Engineer: The target is a phage tail protein from Lacrimispora, possibly a single domain: STAWYNAPSPLISQCPGFTHAVYKKEKKEEFFMDPYIGQIQLFPYNFEPRGWILCDGRSLQVMQNQALYSLIGTTFGGNGTTTFNIPDLRNANPLAMTNQMKYYIAAQGLYPQRS

The starting minibinder is: DEEGGVKMTEAMLERNVRIVTESMKEAVKKAREKGKSEEYIEFIREFFKRRIDMVYYHFYVLN

In silico complex, binder last:
């Protein structure tokens, strides 16, 4: 949408002569690394973006989500053998945001390292 | 491997940016009604600006 070329955005408004190609390159290089597995983020989506699962409290299969399981275990439920749960954050609204923004947990990404 | 993944259309991008923008405005309004500091308001703005950046990243880079 052309509206964002004229809207005050900290990164967009500071990039005179901005184009979609310049925006894409700068954003890729400056701000976006793969998420850490288990990271929770707030997004406005009505679908699950690649590698993210809506935090709706569902049970996941351990065999299909081994990395996430190794990090959160059965903290939010599940039998710990074949299943484990993700958190249910559907009613969490820490900044008085609209109900259209939702929390998602990263099921794919970088595995956190210990020092 | 992206089997069955949903691709964000331009219409979805516009919707998602609008939702984040509207959410920021609502959060700022409520914060001002509660008498929060300008530092708190700036935190809200920076938080939502990062969300907008991520929506654009998902559209232009991961899509």
């Amino acid at each position: 949408s052309t509206a964002w070329y004229n809207a005050p955005s900290p990164l967009i408004s500071q990039c005179p002569g901005f184009t979609h190609a310049v925006y894409k390159k700068e954003k890729k290089e400056e701000f976006f690394m793969d998420p850490y597995i288990g990271q929770i983020q707030l997004f406005p989506y009505n679908f699950e973006p690649r590698g993210w699962i809506l935090c709706d409290g569902r049970s996941l299969q351990v065999m299909q989500n081994q990395a996430l399981y190794s990090l959160i275990g059965t903290t939010f439920g599940g039998n710990g053998t074949t299943t484990f749960n993700i958190p249910d954050l559907r009613n969490a609204n820490p900044l008085a945001m609209t109900n259209q923004m939702k929390y998602y947990i990263a099921a794919q990404g970088l595995y956190p390292q210990r020092s | 491997d992206e089997e069955g993944g949903v691709k964000m259309t331009e219409a979805m991008l516009e919707r998602n940016v609008r939702i984040v923008t509207e959410s920021m405005k609502e959060a700022v309004k409520k914060a001002r009604e509660k008498g929060k500091s300008e530092e708190y308001i700036e935190f809200i703005r920076e938080f939502f600006k990062r969300r907008i950046d991520m929506v654009y990243y998902h559209f232009y880079v991961l899509n």

How does it sit?

Analyst: Two helices lie across target Q41 to F47, also reaching target L95 and M101, while the binder's opening loop meets target Y45, F47 and R50. All structures and binding outcomes here are computed, not measured.

Engineer: Binder E14 has no steady contact, and N16 rests on target P44 and Y45. Does E14->K with N16->A sacrifice binding strength?

Analyst: No, predicted strength improves, making this variant the template, the design that mutations build on. A16 keeps target Y45, and binder Y57 gains a hydrogen bond to target D34. A small nonpolar residue may suit position 16, though neither mutation is isolated.

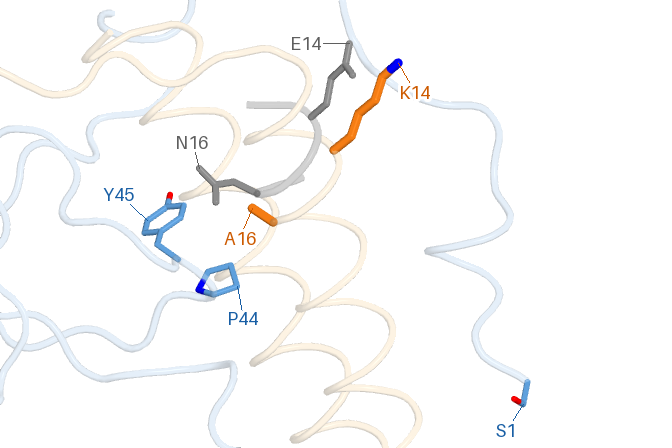
N16->A and E14->K with target P44 and Y45; old side chains are gray, new ones orange and target residues blue. Throughout, dashed lines are the polar contacts of just the one model drawn; the discussion ignores those that don't recur across predictions.

Engineer: Binder R15 hydrogen-bonds to target P44's backbone and touches N46; binder A27 grazes target L95. Tell me whether R15->M with A27->P binds better or worse than the template.

Analyst: Worse, by prediction. M15 loses both contacts, and P27 only brushes target L95 and M97. Methionine cannot replace that hydrogen bond, and proline may distort the helix.

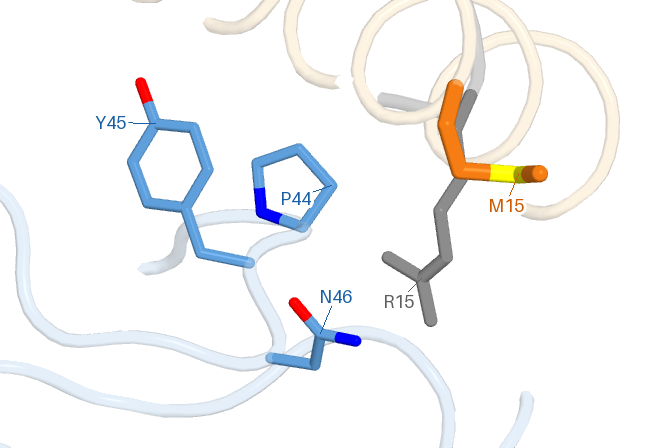
R15->M with target P44, Y45 and N46.

Engineer: Binder V20 touches target P44; R51 hydrogen-bonds to target Q41 and L42's backbone, and lies against L42 and M101. Is V20->L with R51->S an improvement or a regression?

Analyst: A large predicted regression. S51 keeps the hydrogen bonds but loses the packing, L20 adds target M101, and the binder shifts. The bulkier leucine may crowd this patch, but the blame cannot be divided.

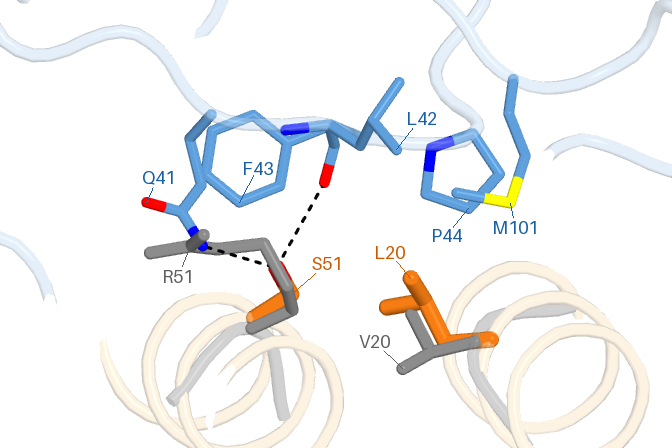
R51->S and V20->L with target Q41, L42, P44 and M101, the old binder overlaid on the new pose.

Engineer: In the template, binder E2 has no steady partner and K25 skims target Y5. Does E2->A with K25->L sacrifice strength?

Analyst: No, predicted strength is about preserved, and the template stays. Neither new residue engages the target, suggesting both positions are peripheral.

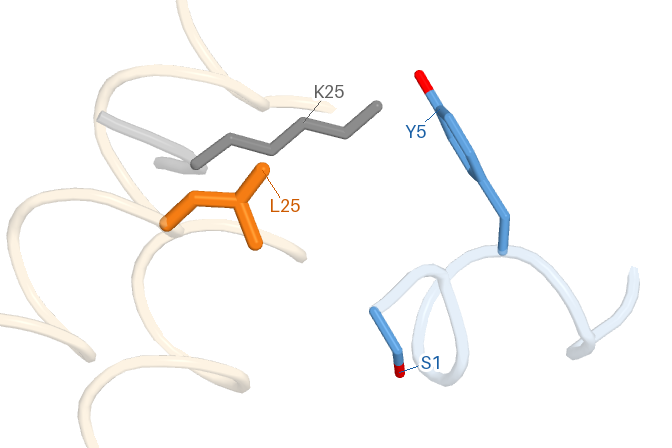
K25->L with target S1 and Y5.

Engineer: Binder G5 makes no lasting contact, and D53 touches target M33. Is binding better or worse with G5->R and D53->E?

Analyst: Better, as modelled, so this becomes the template. R5 lies against target R50 despite their like charges, and E53 reaches target Y23. The binder shifts, bringing A16 onto target P44 and H58 onto target P49, which may explain the gain.

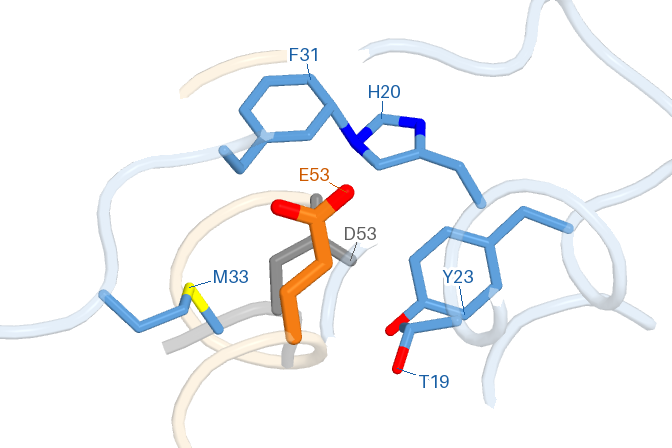
D53->E with target Y23 and M33.

Engineer: Binder M12 covers target F47, and K30 meets target A96. Is M12->A with K30->G an improvement or a regression?

Analyst: A severe predicted regression, with no reliable placement of the binder. Alanine may leave the aromatic ring uncovered, while glycine may loosen the helix.

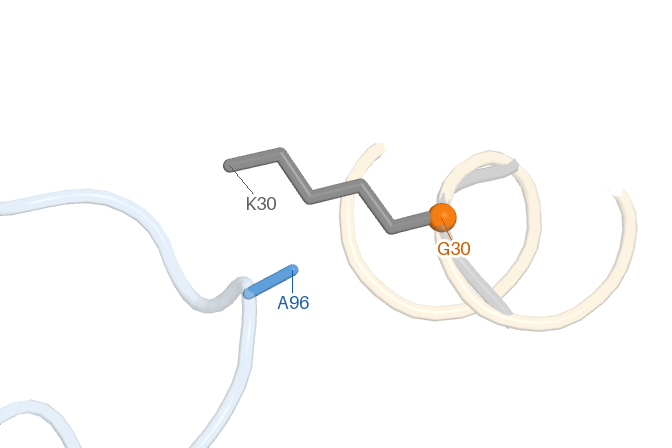
K30->G with target A96, the variant overlaid on the earlier pose.

Engineer: The binder's own F47 sits on target L42, and E53 on target Y23. Does F47->I with E53->Q sacrifice strength?

Analyst: Yes, a great deal of predicted strength. The binder shifts, I47 has no steady contact, and Q53 only skims several target residues, including Y23 and M33. Losing the ring's reach, the negative charge or both could be responsible.

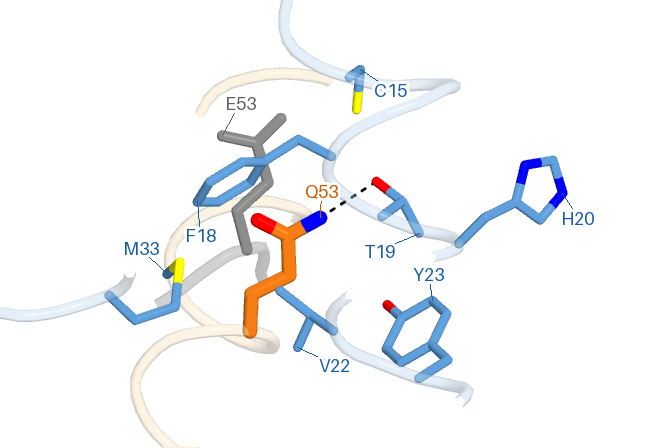
E53->Q with target F18, Y23 and M33.

Engineer: Binder R51 still holds target Q41, L42 and M101, while M54 lies against target M33, Q41 and F43. Tell me whether R51->S with M54->Q binds better or worse.

Analyst: Better in the prediction, and both enter the template. S51 touches target Q41 and keeps the bond to L42's backbone. Q54 hydrogen-bonds to target M33's backbone and meets F43 and W52, so its amide seems well placed. Serine is evidently tolerated, suggesting its earlier showing reflects V20->L or the absence of Q54.

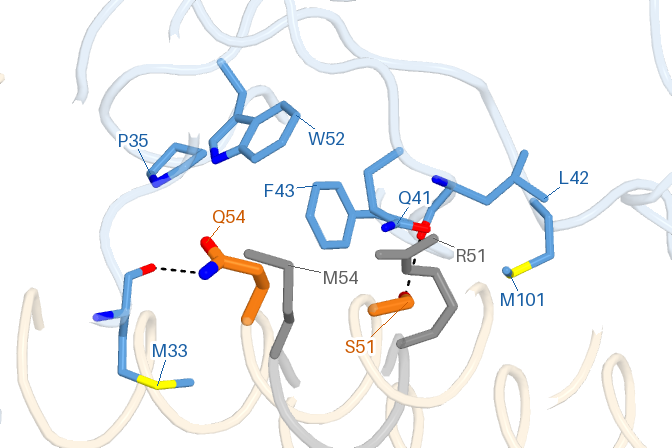
M54->Q and R51->S with target M33, Q41, L42, F43 and W52.

Engineer: Binder R15 bonds to target P44's backbone, and Y56 now lacks a steady partner. Is R15->Y with Y56->D an improvement or a regression?

Analyst: A large computed regression, without a dependable pose. Losing arginine's bond may contribute, as may aspartate's poor fit in helices.

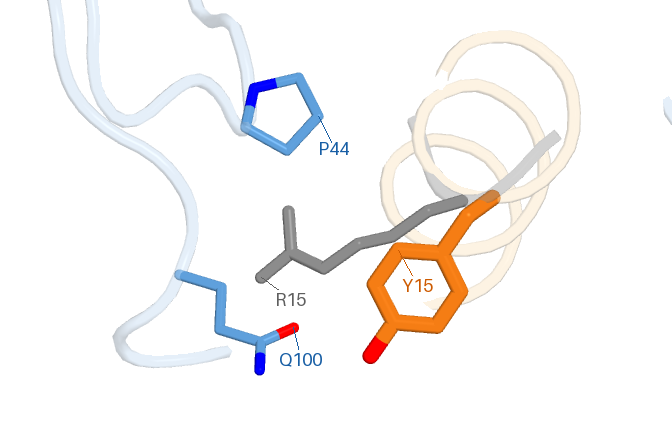
R15->Y with target P44 and Q100, the variant overlaid on the earlier pose.

Engineer: Binder M8 spans target Y45 and F47; I19 touches target P44, Q100 and M101. Does M8->E with I19->L sacrifice strength?

Analyst: Yes, predicted strength falls sharply. In a shifted pose, E8 leaves both rings and L19 retains only target P44. A charge probably suits that aromatic patch poorly, and leucine's different branching may fit less well.

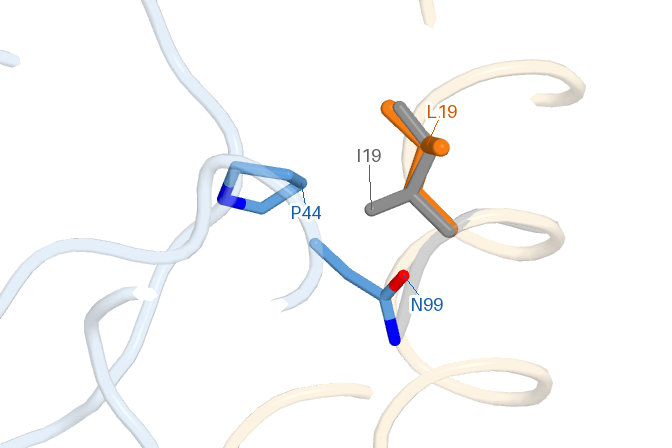
I19->L with target P44 and N99, the old binder overlaid on the new pose.

Engineer: Binder M24 has no steady contact, while binder F47 nestles against target Q41, L42 and L95. Is binding better or worse with M24->R and F47->S?

Analyst: Far worse, as predicted. Neither new residue holds the target, and the binder moves. Both replacements of binder F47 lose its contacts, suggesting the ring matters, though R24 could also disturb the fold.

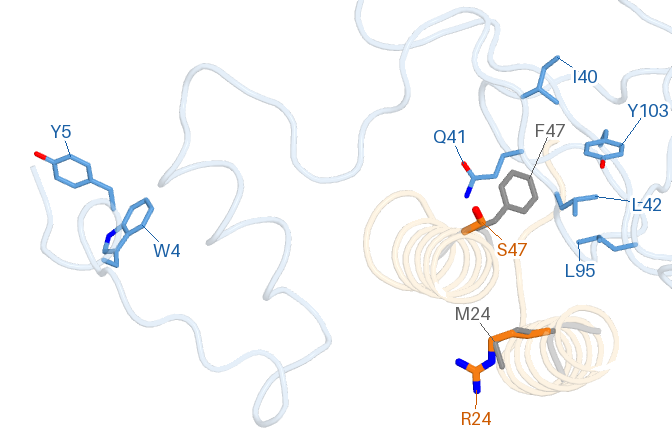
F47->S and M24->R with target Q41, L42 and L95.

Engineer: Binder R15 bonds to target P44's backbone, and E53 now touches target M33. Is R15->Y with E53->K an improvement or a regression?

Analyst: A predicted regression. Y15 hydrogen-bonds to target Q100 instead, and K53 has no steady partner. The new bond may not repay the old one, and reversing the charge may also cost something.

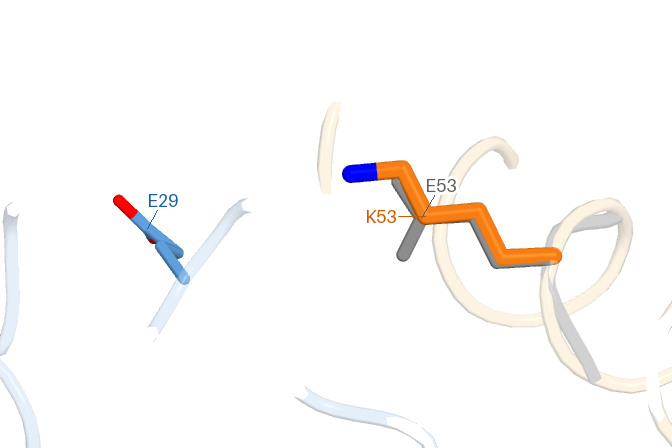
E53->K with target E29, the old binder overlaid on the new pose.

Engineer: Binder M8 bridges target Y45 and F47, and K25 has no lasting contact. Does M8->I with K25->T sacrifice strength?

Analyst: Yes, computed strength drops. I8 keeps target F47 but loses Y45, and T25 stays unengaged. Methionine's longer, flexible chain probably lets it reach both rings.

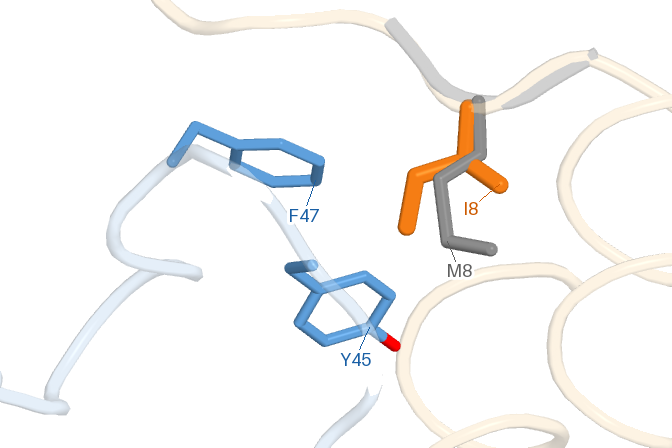
M8->I with target Y45 and F47, the old binder overlaid on the new pose.

Engineer: Binder H58 sits among target F43, Y45 and P49, hydrogen-bonding to Y45; binder V61 has no steady partner. Tell me whether H58->L with V61->L binds better or worse.

Analyst: Much worse by prediction, and the placement is uncertain. Leucine offers neither histidine's flat ring nor its hydrogen bond, a plausible cause, though V61->L may contribute.

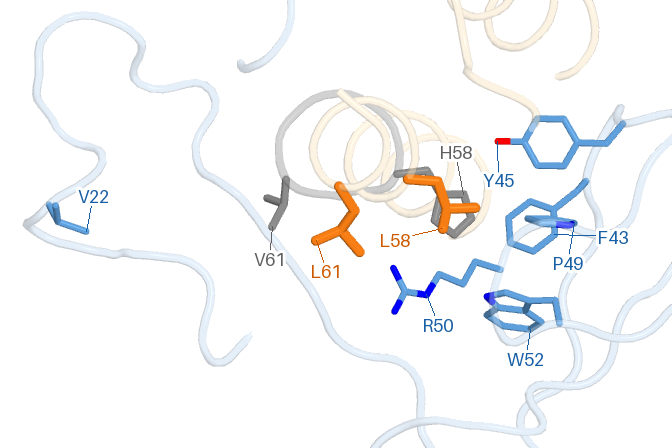
H58->L and V61->L with target F43, Y45 and P49.

Engineer: Binder E2 remains unengaged, and F48 presses on target L42, L95 and M101. Is E2->K with F48->I an improvement or a regression?

Analyst: A modelled regression. The binder shifts, and neither new residue makes steady contact. Isoleucine is probably too short to fill this hydrophobic patch.

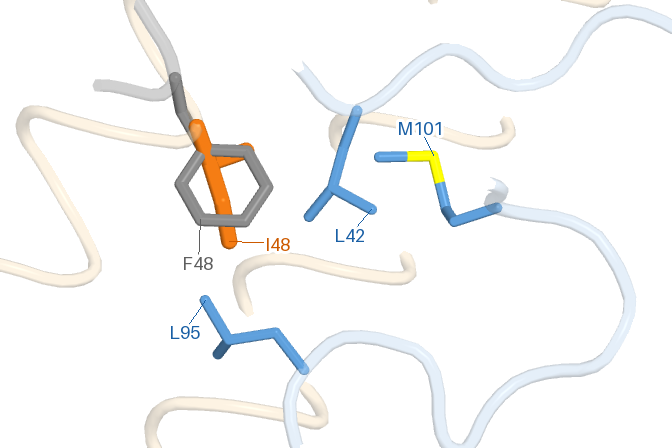
F48->I with target L42, L95 and M101.

Engineer: With binder M8 on target Y45 and F47, and binder F48 on that same hydrophobic patch, does M8->V with F48->Y sacrifice strength?

Analyst: Yes, the predicted loss is large. V8 reaches neither ring, and binder M12 leaves target F47. Y48 keeps target L42 and M101 but loses L95. Valine seems too short, and tyrosine's hydroxyl may be unwelcome among nonpolar side chains.

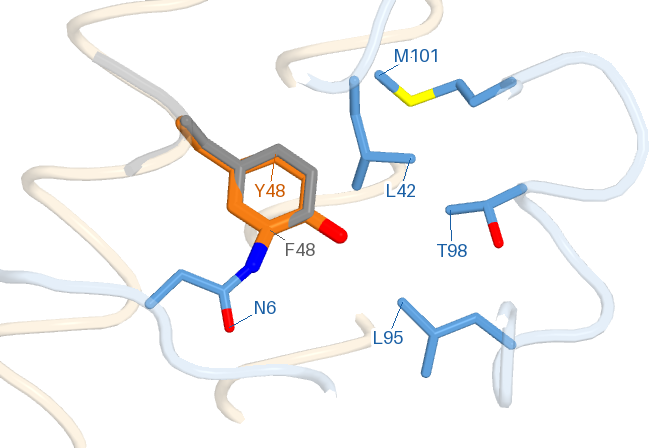
F48->Y with target L42, L95 and M101, the old binder overlaid on the new pose.

Engineer: Binder Q54 engages target M33, F43 and W52, and H58 engages target F43, Y45 and P49. Is binding better or worse with Q54->W and H58->G?

Analyst: It is expected to be far worse, and no trustworthy pose emerges. Tryptophan may be too bulky, while glycine removes histidine's ring and may weaken the helix.

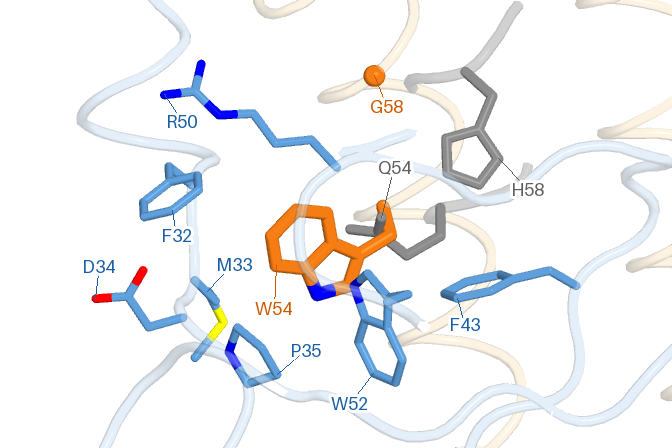
Q54->W and H58->G with target M33, F43 and W52.

Engineer: Which design comes out best overall?

Analyst: The template carrying G5->R, E14->K, N16->A, R51->S, D53->E and M54->Q. It is predicted to bind far better than the start, with a confidently modelled interface: DEEGRVKMTEAMLKRAVRIVTESMKEAVKKAREKGKSEEYIEFIREFFKRSIEQVYYHFYVLN

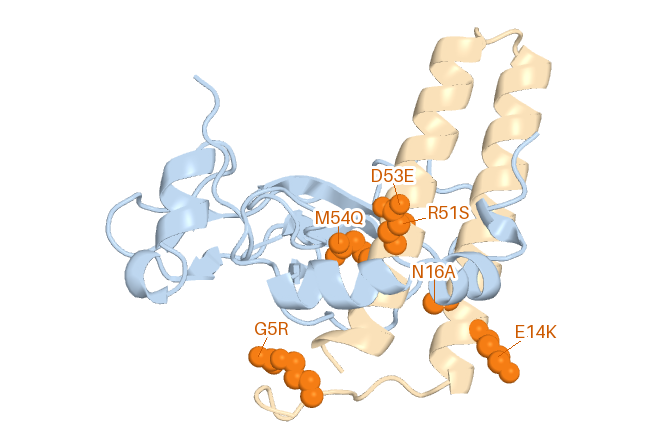
The final complex, with the target pale blue, the binder pale orange and side chains that differ from the start as orange spheres.

Engineer: What does this target want from a binder?

Analyst: The predictions favor nonpolar cover of two patches. Binder F47 and F48 put phenyl rings on target L42 and L95, while long, flexible M8 and M12 cover target F47, with M8 also reaching target Y45. Between them, binder A16, I19 and V20 fit around target P44.

They also favor specific hydrogen bonds: binder R15, S51 and Q54 to the target backbone at P44, L42 and M33 respectively, binder H58 to target Y45, and binder Y57 to target D34. Glutamate appears preferred at binder position 53.

Because the mutations come in pairs, individual roles remain inferences. Still, the predictions argue against shortening or charging binder position 8, trimming M12, replacing either phenylalanine, giving up R15 or H58, adding bulk at 20 or 54, and putting glycine or proline into the helices.